# Minibinder substitutions against an AhpC/TSA family protein

The target was an AhpC/TSA family protein from Actinomycetota.

Target sequence, possibly a single domain: MTTLPDTSNTLVSEQALTAPPVPTQPAPSLEVDLVGGGRFVLADSTPKNFTLVVFYRGLHCPISRGFLAQLDRALGELAGLGVEVVAVSGDDEDRANQSVVEWGIDHLRVGYGHSVSSMREWGLSVSKGIKDSEPDYFGEPGVFLIKPDGTVFMVALNSMPAAHPRIEDLVGTIRFFVERDYPARGDA

Starting minibinder: SKYSKAAKRRYLELWMDVFERYIPTERSNDQAAELALFVLEEVGLVAADDEELIRELERFIVSVAKAAGFDVEKVREAVRKFRRQLQ

Predicted structure:
Amino acid sequence: MTTLPDTSNTLVSEQALTAPPVPTQPAPSLEVDLVGGGRFVLADSTPKNFTLVVFYRGLHCPISRGFLAQLDRALGELAGLGVEVVAVSGDDEDRANQSVVEWGIDHLRVGYGHSVSSMREWGLSVSKGIKDSEPDYFGEPGVFLIKPDGTVFMVALNSMPAAHPRIEDLVGTIRFFVERDYPARGDA
Amino acid sequence: SKYSKAAKRRYLELWMDVFERYIPTERSNDQAAELALFVLEEVGLVAADDEELIRELERFIVSVAKAAGFDVEKVREAVRKFRRQLQ
Repeated sequence: MTTLPDTSNTLVSEQALTAPPVPTQPAPSLEVDLVGGGRFVLADSTPKNFTLVVFYRGLHCPISRGFLAQLDRALGELAGLGVEVVAVSGDDEDRANQSVVEWGIDHLRVGYGHSVSSMREWGLSVSKGIKDSEPDYFGEPGVFLIKPDGTVFMVALNSMPAAHPRIEDLVGTIRFFVERDYPARGDA
Repeated sequence: SKYSKAAKRRYLELWMDVFERYIPTERSNDQAAELALFVLEEVGLVAADDEELIRELERFIVSVAKAAGFDVEKVREAVRKFRRQLQ
């Protein structure tokens, strides 16, 4: 009888060992360069109420374009609710810069170079490109609310482009969370 | 095809709703055409073998983009590009 795990079982891939983030638990680390200069470091974020972290697919996705454009226009309202926002993709610097310019992103912080390893730590689905316009690999969408203490408050993950929370619903729900001191759910 | 006609119909209707949701955020005729092509390609992954459903989607896209104020000819170019990809 052995008291040690059999190391041959380590052939299980890293993605099979990584559980998605659970509300109330610490968020994974996140450090990415920003379009326009500087870095975003989640551990340094000190919002009044939440950091809203939006993972999007990338330049190749017009649905990401529409979503981030709507998010950018909502930043004033979110700031009034004590929410800091960042949008992050696996795109390289040039593709992320192109997104900011072409999508008319005026204020939203856009991080780039998100690694597949970090995508998996965040529980994002990762797709292999199947269209000429798609990169070889890219993360599917995810929306997170992170409390000032670095713990996860809300998780919304999807494995296809069309199932984002609607921006107006997200803003309204955040207002409810703040006004009612709503507790994190999904922690069992 | 590995999908029933009913499943293809529901997938078409999902993407018609998505097109209507995002077309107002487009800033140019080129972006509108890109969205049109994207929606056609997504439905094509499931329903390319149902010519009637594809023609219905194409008419819908052109009609909705026109109603949103975009150049119909640019959107029709996206439809033609999709059709070439199916060959």

All structures and outcomes described here were predicted by a model, and none was measured.

## Trial 1: R27F

Binder R27, in the loop between helices 1 and 2, lay against target W103 and G104. With phenylalanine in its place, predicted binding was far weaker than for the starting design, which remained the running best. The variant could not be placed reliably on the target, so its contacts offered no explanation. A rigid ring may have been a poor substitute for a flexible, charged side chain.

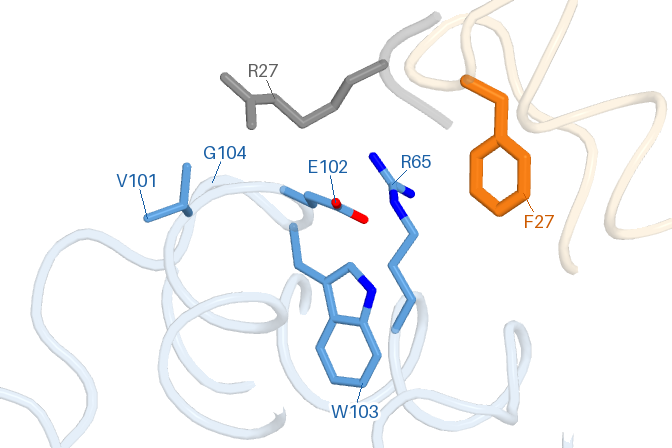
R27F, with the old side chain in gray, the new one in orange and target R65, V101, E102, W103 and G104 in blue. Only one of the repeated predictions is pictured each time, with dashes for its possible hydrogen bonds; only those that persist from model to model count as bonds in the text.

## Trial 2: V18A

V18, on binder helix 1, only grazed target I63 and A162. Shortening it to alanine gave higher predicted affinity, and this variant became the running best. A18 rested on target A162, while binder L14 gained target M160 and A162, and binder W15 gained M160. Binder F38 and E41 lost packing with target C61 and K131, respectively. The smaller side chain probably let helix 1 settle closer to the target's M160–A162 loop.

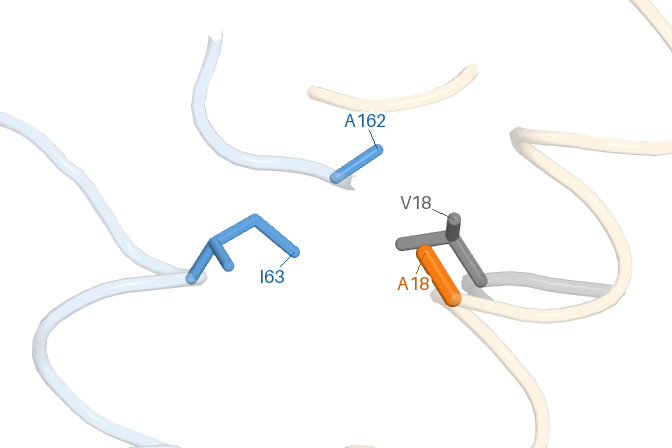
V18A beside target I63 and A162.

## Trial 3: E34D

E34, on binder helix 2, formed a salt bridge with target R65. Aspartate left predicted binding about the same and was not kept. D34 made the same bridge, suggesting that either length of acidic side chain could reach the arginine. Binder R27 lost a hydrogen bond to the backbone of target V101 at no evident cost.

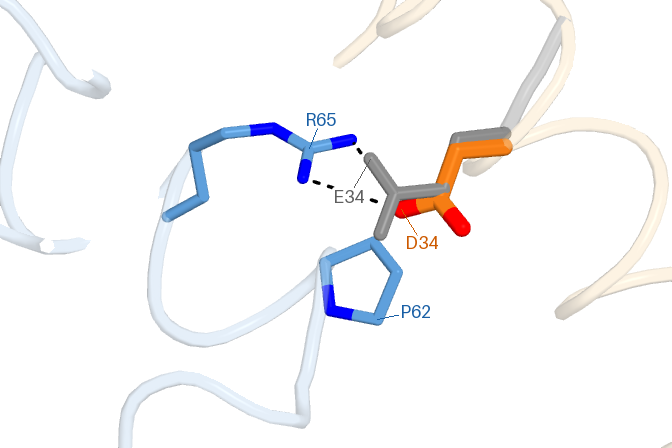
E34D with target P62 and R65.

## Trial 4: Y22R

Arginine replaced Y22 of binder helix 1, which contacted target I63, G66, F67 and Q70. The variant was far inferior to the running best by the score. R22 retained only I63, and despite added packing along helix 2, losses elsewhere included the salt bridge from binder D17 to target R166. The broad ring had probably covered this largely uncharged helical surface in a way that a slender, charged chain could not.

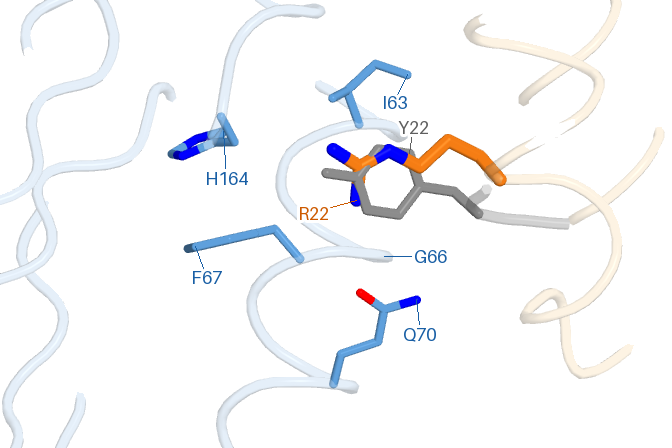
Y22R among target I63, G66, F67, Q70 and H164.

## Trial 5: L14Y and E34A

Binder L14, on helix 1 against target M160 and A162, became tyrosine, and binder E34, paired with target R65, became alanine. Predicted affinity was much lower, and neither substitution was kept.

Y14 still touched M160 and hydrogen-bonded to the backbone of A162, but A34 could not form the salt bridge. Binder W15 also lost target A162, and binder D17 lost its bridge to target R166. Crowding by tyrosine, removal of the acid or both could have been responsible.

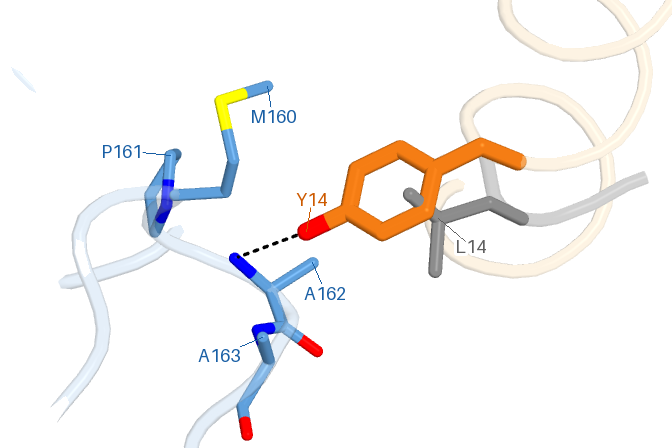
L14Y beside target M160, P161, A162 and A163.

## Trial 6: W15Y

On binder helix 1, W15 sat against target I63, M160, P161 and A162. Predicted binding was stronger with tyrosine, so W15Y joined V18A in the running best. Y15 kept the same partners, and binder F38 regained target C61. The smaller ring may have filled this nonpolar patch while leaving helix 2 more room to settle.

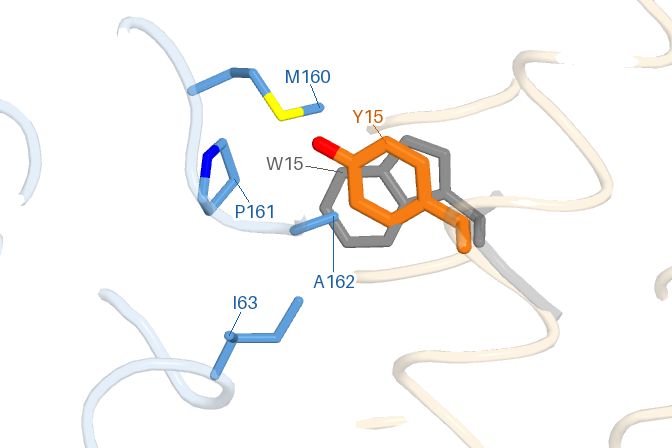
W15Y with target I63, M160, P161 and A162.

## Trial 7: V72E

V72, on binder helix 4, had no lasting contact with the target. Changing it to glutamate made little difference to predicted affinity, and the running best stood. E72 found no partner either, so the added charge was probably too remote to matter.

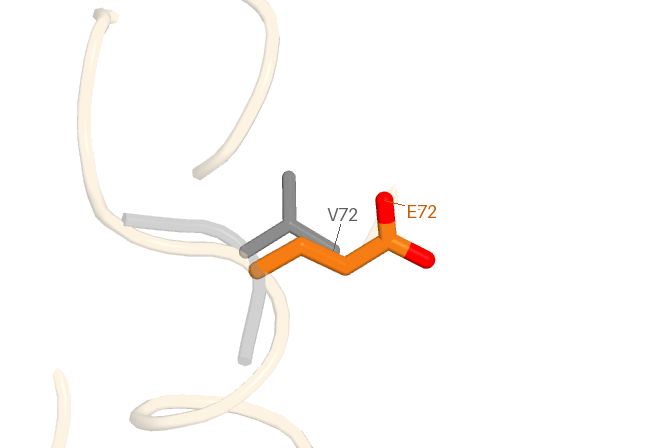
V72E, with no target residue near enough to draw.

## Trial 8: Y11Q

Y11, on binder helix 1, leaned on target M160. The glutamine variant was about level with the running best by the score and was not adopted. Q11 only brushed M160, which suggested that the ring's contact had contributed little overall.

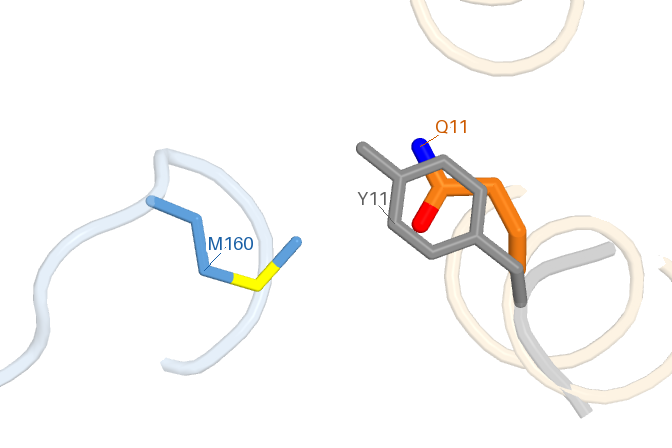
Y11Q near target M160.

## Trial 9: Y11Q and E26A

Y11Q, removing the ring beside target M160, was combined with E26A, removing a binder loop residue's salt bridge to target R65. Predicted affinity was higher, and both substitutions entered the running best.

Q11 had no persistent target contact, and A26 scarcely reached R65. However, binder T25 gained packing with target G66 and A69, and binder R21 exchanged a hydrogen bond to the backbone of target H164 for a salt bridge with target E168. Because Y11Q alone had been neutral, the gain probably came from E26A, by itself or in combination. Releasing the bridge may have let the end of helix 1 lie closer to the target.

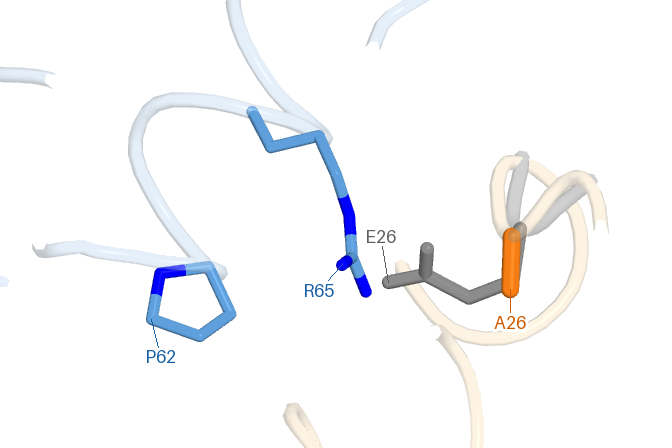
E26A with target P62 and R65.

## Trial 10: A32S

A32, on binder helix 2, made only glancing contact with target R65. Predicted binding was essentially unchanged with serine, which was not carried forward. S32 had no regular partner on the target, so its hydroxyl apparently added nothing to the interface.

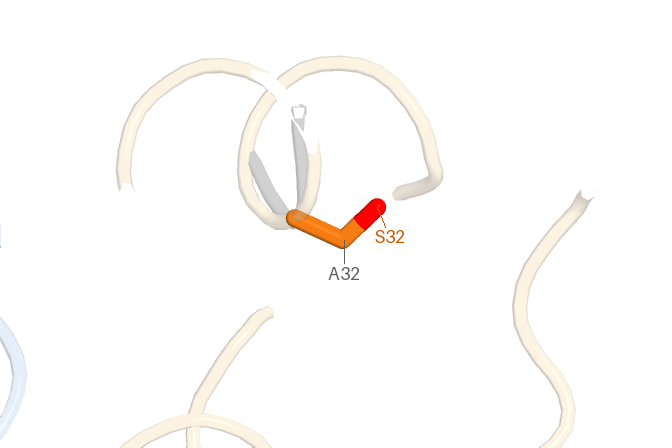
A32S, with no target residue close enough to show.

## Trial 11: F38Y

F38, on binder helix 2, nestled against target C61, P62, I63 and P161. Tyrosine gave weaker predicted binding than the running best and was dropped. Y38 hydrogen-bonded to target R57 but lost C61, and binder Y15 lost target I63. Accommodating the hydroxyl probably shifted the ring, costing more in nonpolar packing than the hydrogen bond returned.

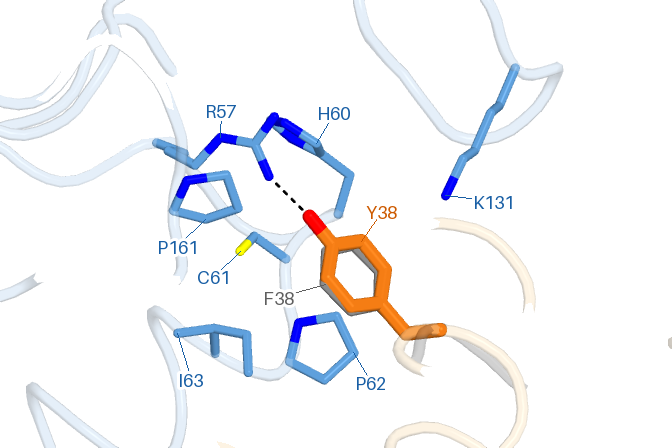
F38Y among target R57, H60, C61, P62, I63, K131 and P161.

## Trial 12: T25N

At the end of binder helix 1, T25 touched target G66, A69 and Q70. Asparagine produced no clear change in predicted affinity, so threonine stayed. N25 preserved that packing and added a hydrogen bond to Q70. Such a bond may have gained little because both amides could otherwise bond to water.

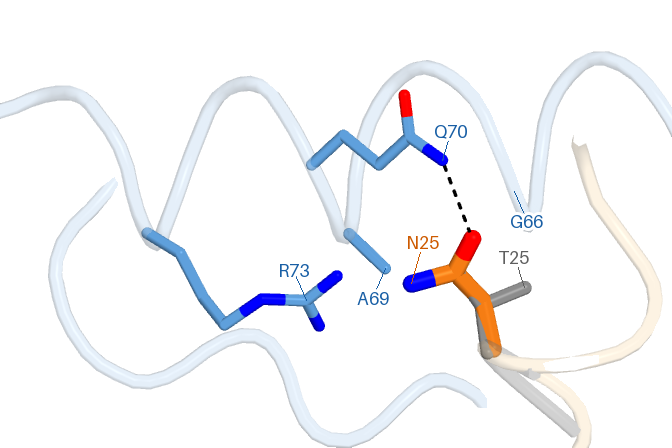
T25N beside target G66, A69, Q70 and R73.

## Trial 13: A26Q and R27I

In the binder loop, glutamine replaced A26 and isoleucine replaced R27. A26 had hardly touched target R65, whereas R27 had lain on target W103 and G104 and hydrogen-bonded to the backbone of target E102. The pair was inferior by the score, leaving the running best unchanged.

Q26 formed a hydrogen bond to R65, but I27 only skimmed the arginine's former partners. Losing the arginine was a plausible cause, consistent with R27F, although neither substitution was tested alone.

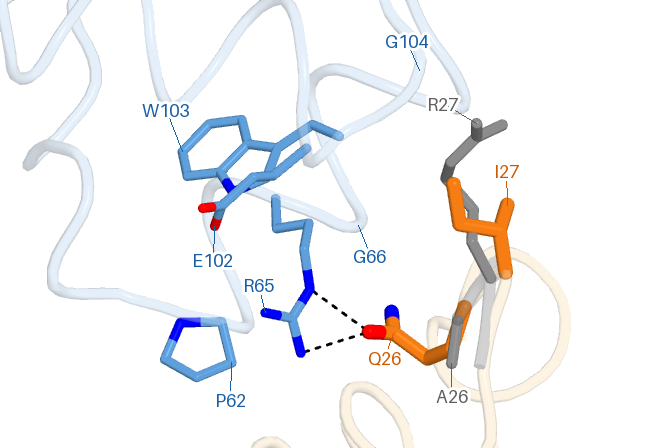
A26Q and R27I with target P62, R65, G66, E102, W103 and G104.

## Trial 14: V79I

V79, on binder helix 4, did not consistently touch the target. Predicted binding held about steady with isoleucine, which was not retained. I79 also stayed out of the interface, and the binder presumably absorbed the extra carbon without disturbing its binding face.

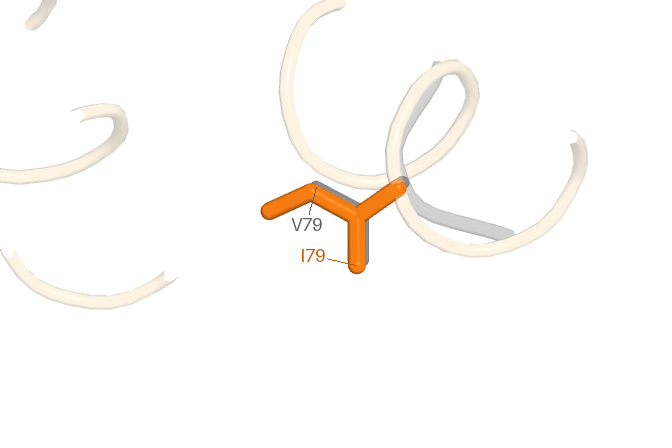
V79I, with no target residue within drawing range.

## Trial 15: F38W

Tryptophan took the place of binder F38, the helix 2 ring against target C61, P62, I63 and P161. Predicted affinity was far lower, and the running best kept phenylalanine. W38 touched the same residues, but binder Y15 lost both I63 and P161. The larger ring probably displaced Y15 from the surface they shared, a more severe version of the disturbance seen with F38Y.

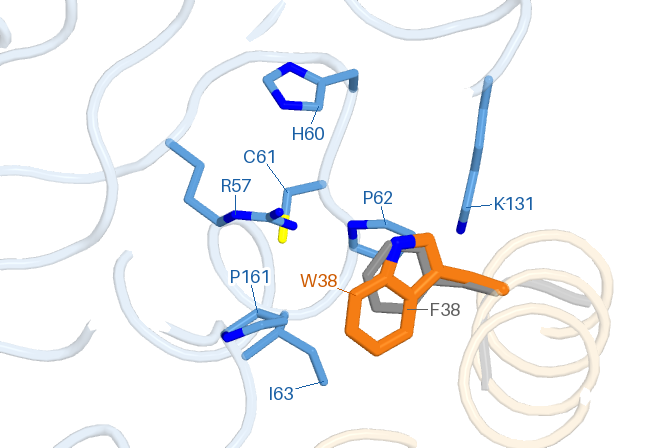
F38W among target R57, H60, C61, P62, I63, K131 and P161.

## Trial 16: E41D

E41, on binder helix 2, made a salt bridge with target K131. By the score, aspartate was comparable to the running best, and it was not taken up. The shorter D41 lost the bridge and barely reached K131. Neighboring binder E42 also paired with that lysine, which may have made the loss tolerable.

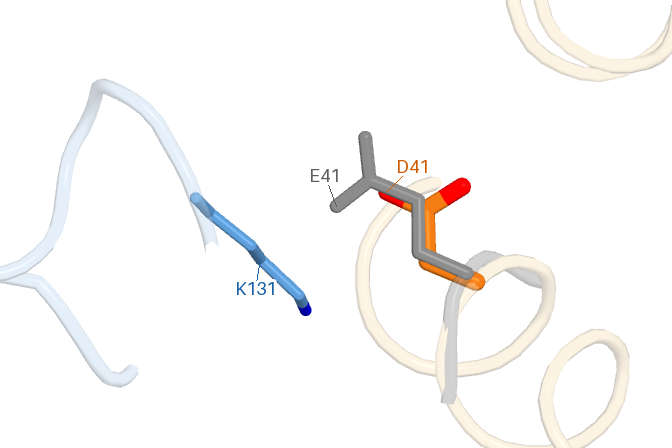
E41D near target K131.

## Trial 17: E42I

E42, on binder helix 2, bridged to target K131 while lying near the like charge of target E134. With isoleucine, predicted binding was weaker, and the substitution was discarded. I42 contacted target P161, but the bridge was gone, binder Y15 lost target I63 and binder L45 lost target I130. These losses apparently outweighed the new packing and any relief from charge repulsion.

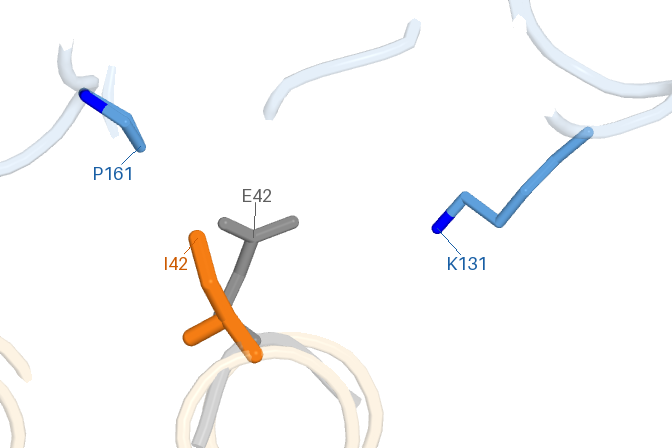
E42I with target K131 and P161.

## The design with Y11Q, W15Y, V18A and E26A

The best design overall came from trial 9, and its predicted affinity was far higher than that of the starting design. Its interface was modelled with confidence.

Final sequence: SKYSKAAKRRQLELYMDAFERYIPTARSNDQAAELALFVLEEVGLVAADDEELIRELERFIVSVAKAAGFDVEKVREAVRKFRRQLQ

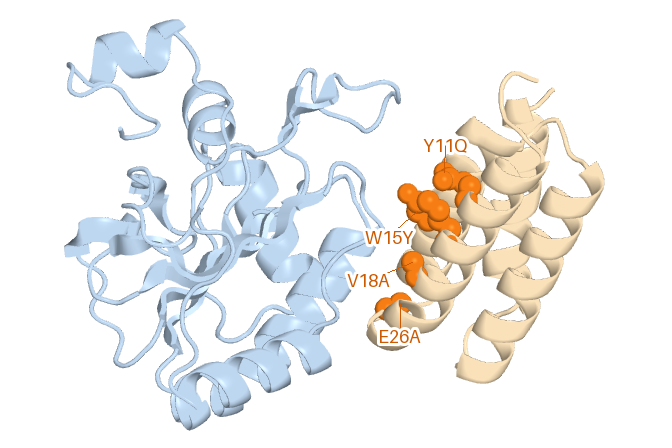
The whole final complex, with the target in pale blue, the binder in pale orange and the side chains changed by Y11Q, W15Y, V18A and E26A as orange spheres.

## What the predictions favored

The predictions favored closely fitted aromatic rings around target I63. Binder Y15 and F38 shared that residue and target P161, while binder Y22 covered the adjoining target helix. Size mattered: tyrosine ranked above tryptophan at binder position 15, phenylalanine above both at 38, and alanine above valine at 18. Extra bulk in this cluster, or arginine at 22, was best avoided.

Around that core, the predictions favored arginine at binder position 27, against target E102–G104, and glutamate at 42, facing target K131. Every variant with a nonpolar replacement at either position fared worse. Either acid served at binder position 34 opposite target R65, and keeping an acid there along with binder L14 was the cautious choice, since L14Y and E34A together were strongly disfavored. Alanine was preferred at binder position 26, in the presence of Q11, even at the price of a salt bridge.

The single substitutions tried at binder positions 11, 25, 32, 41, 72 and 79 made little difference. An added hydrogen bond was not enough to raise predicted affinity, and the predictions favored preserving the nonpolar fit around target P62, I63 and M160–A162.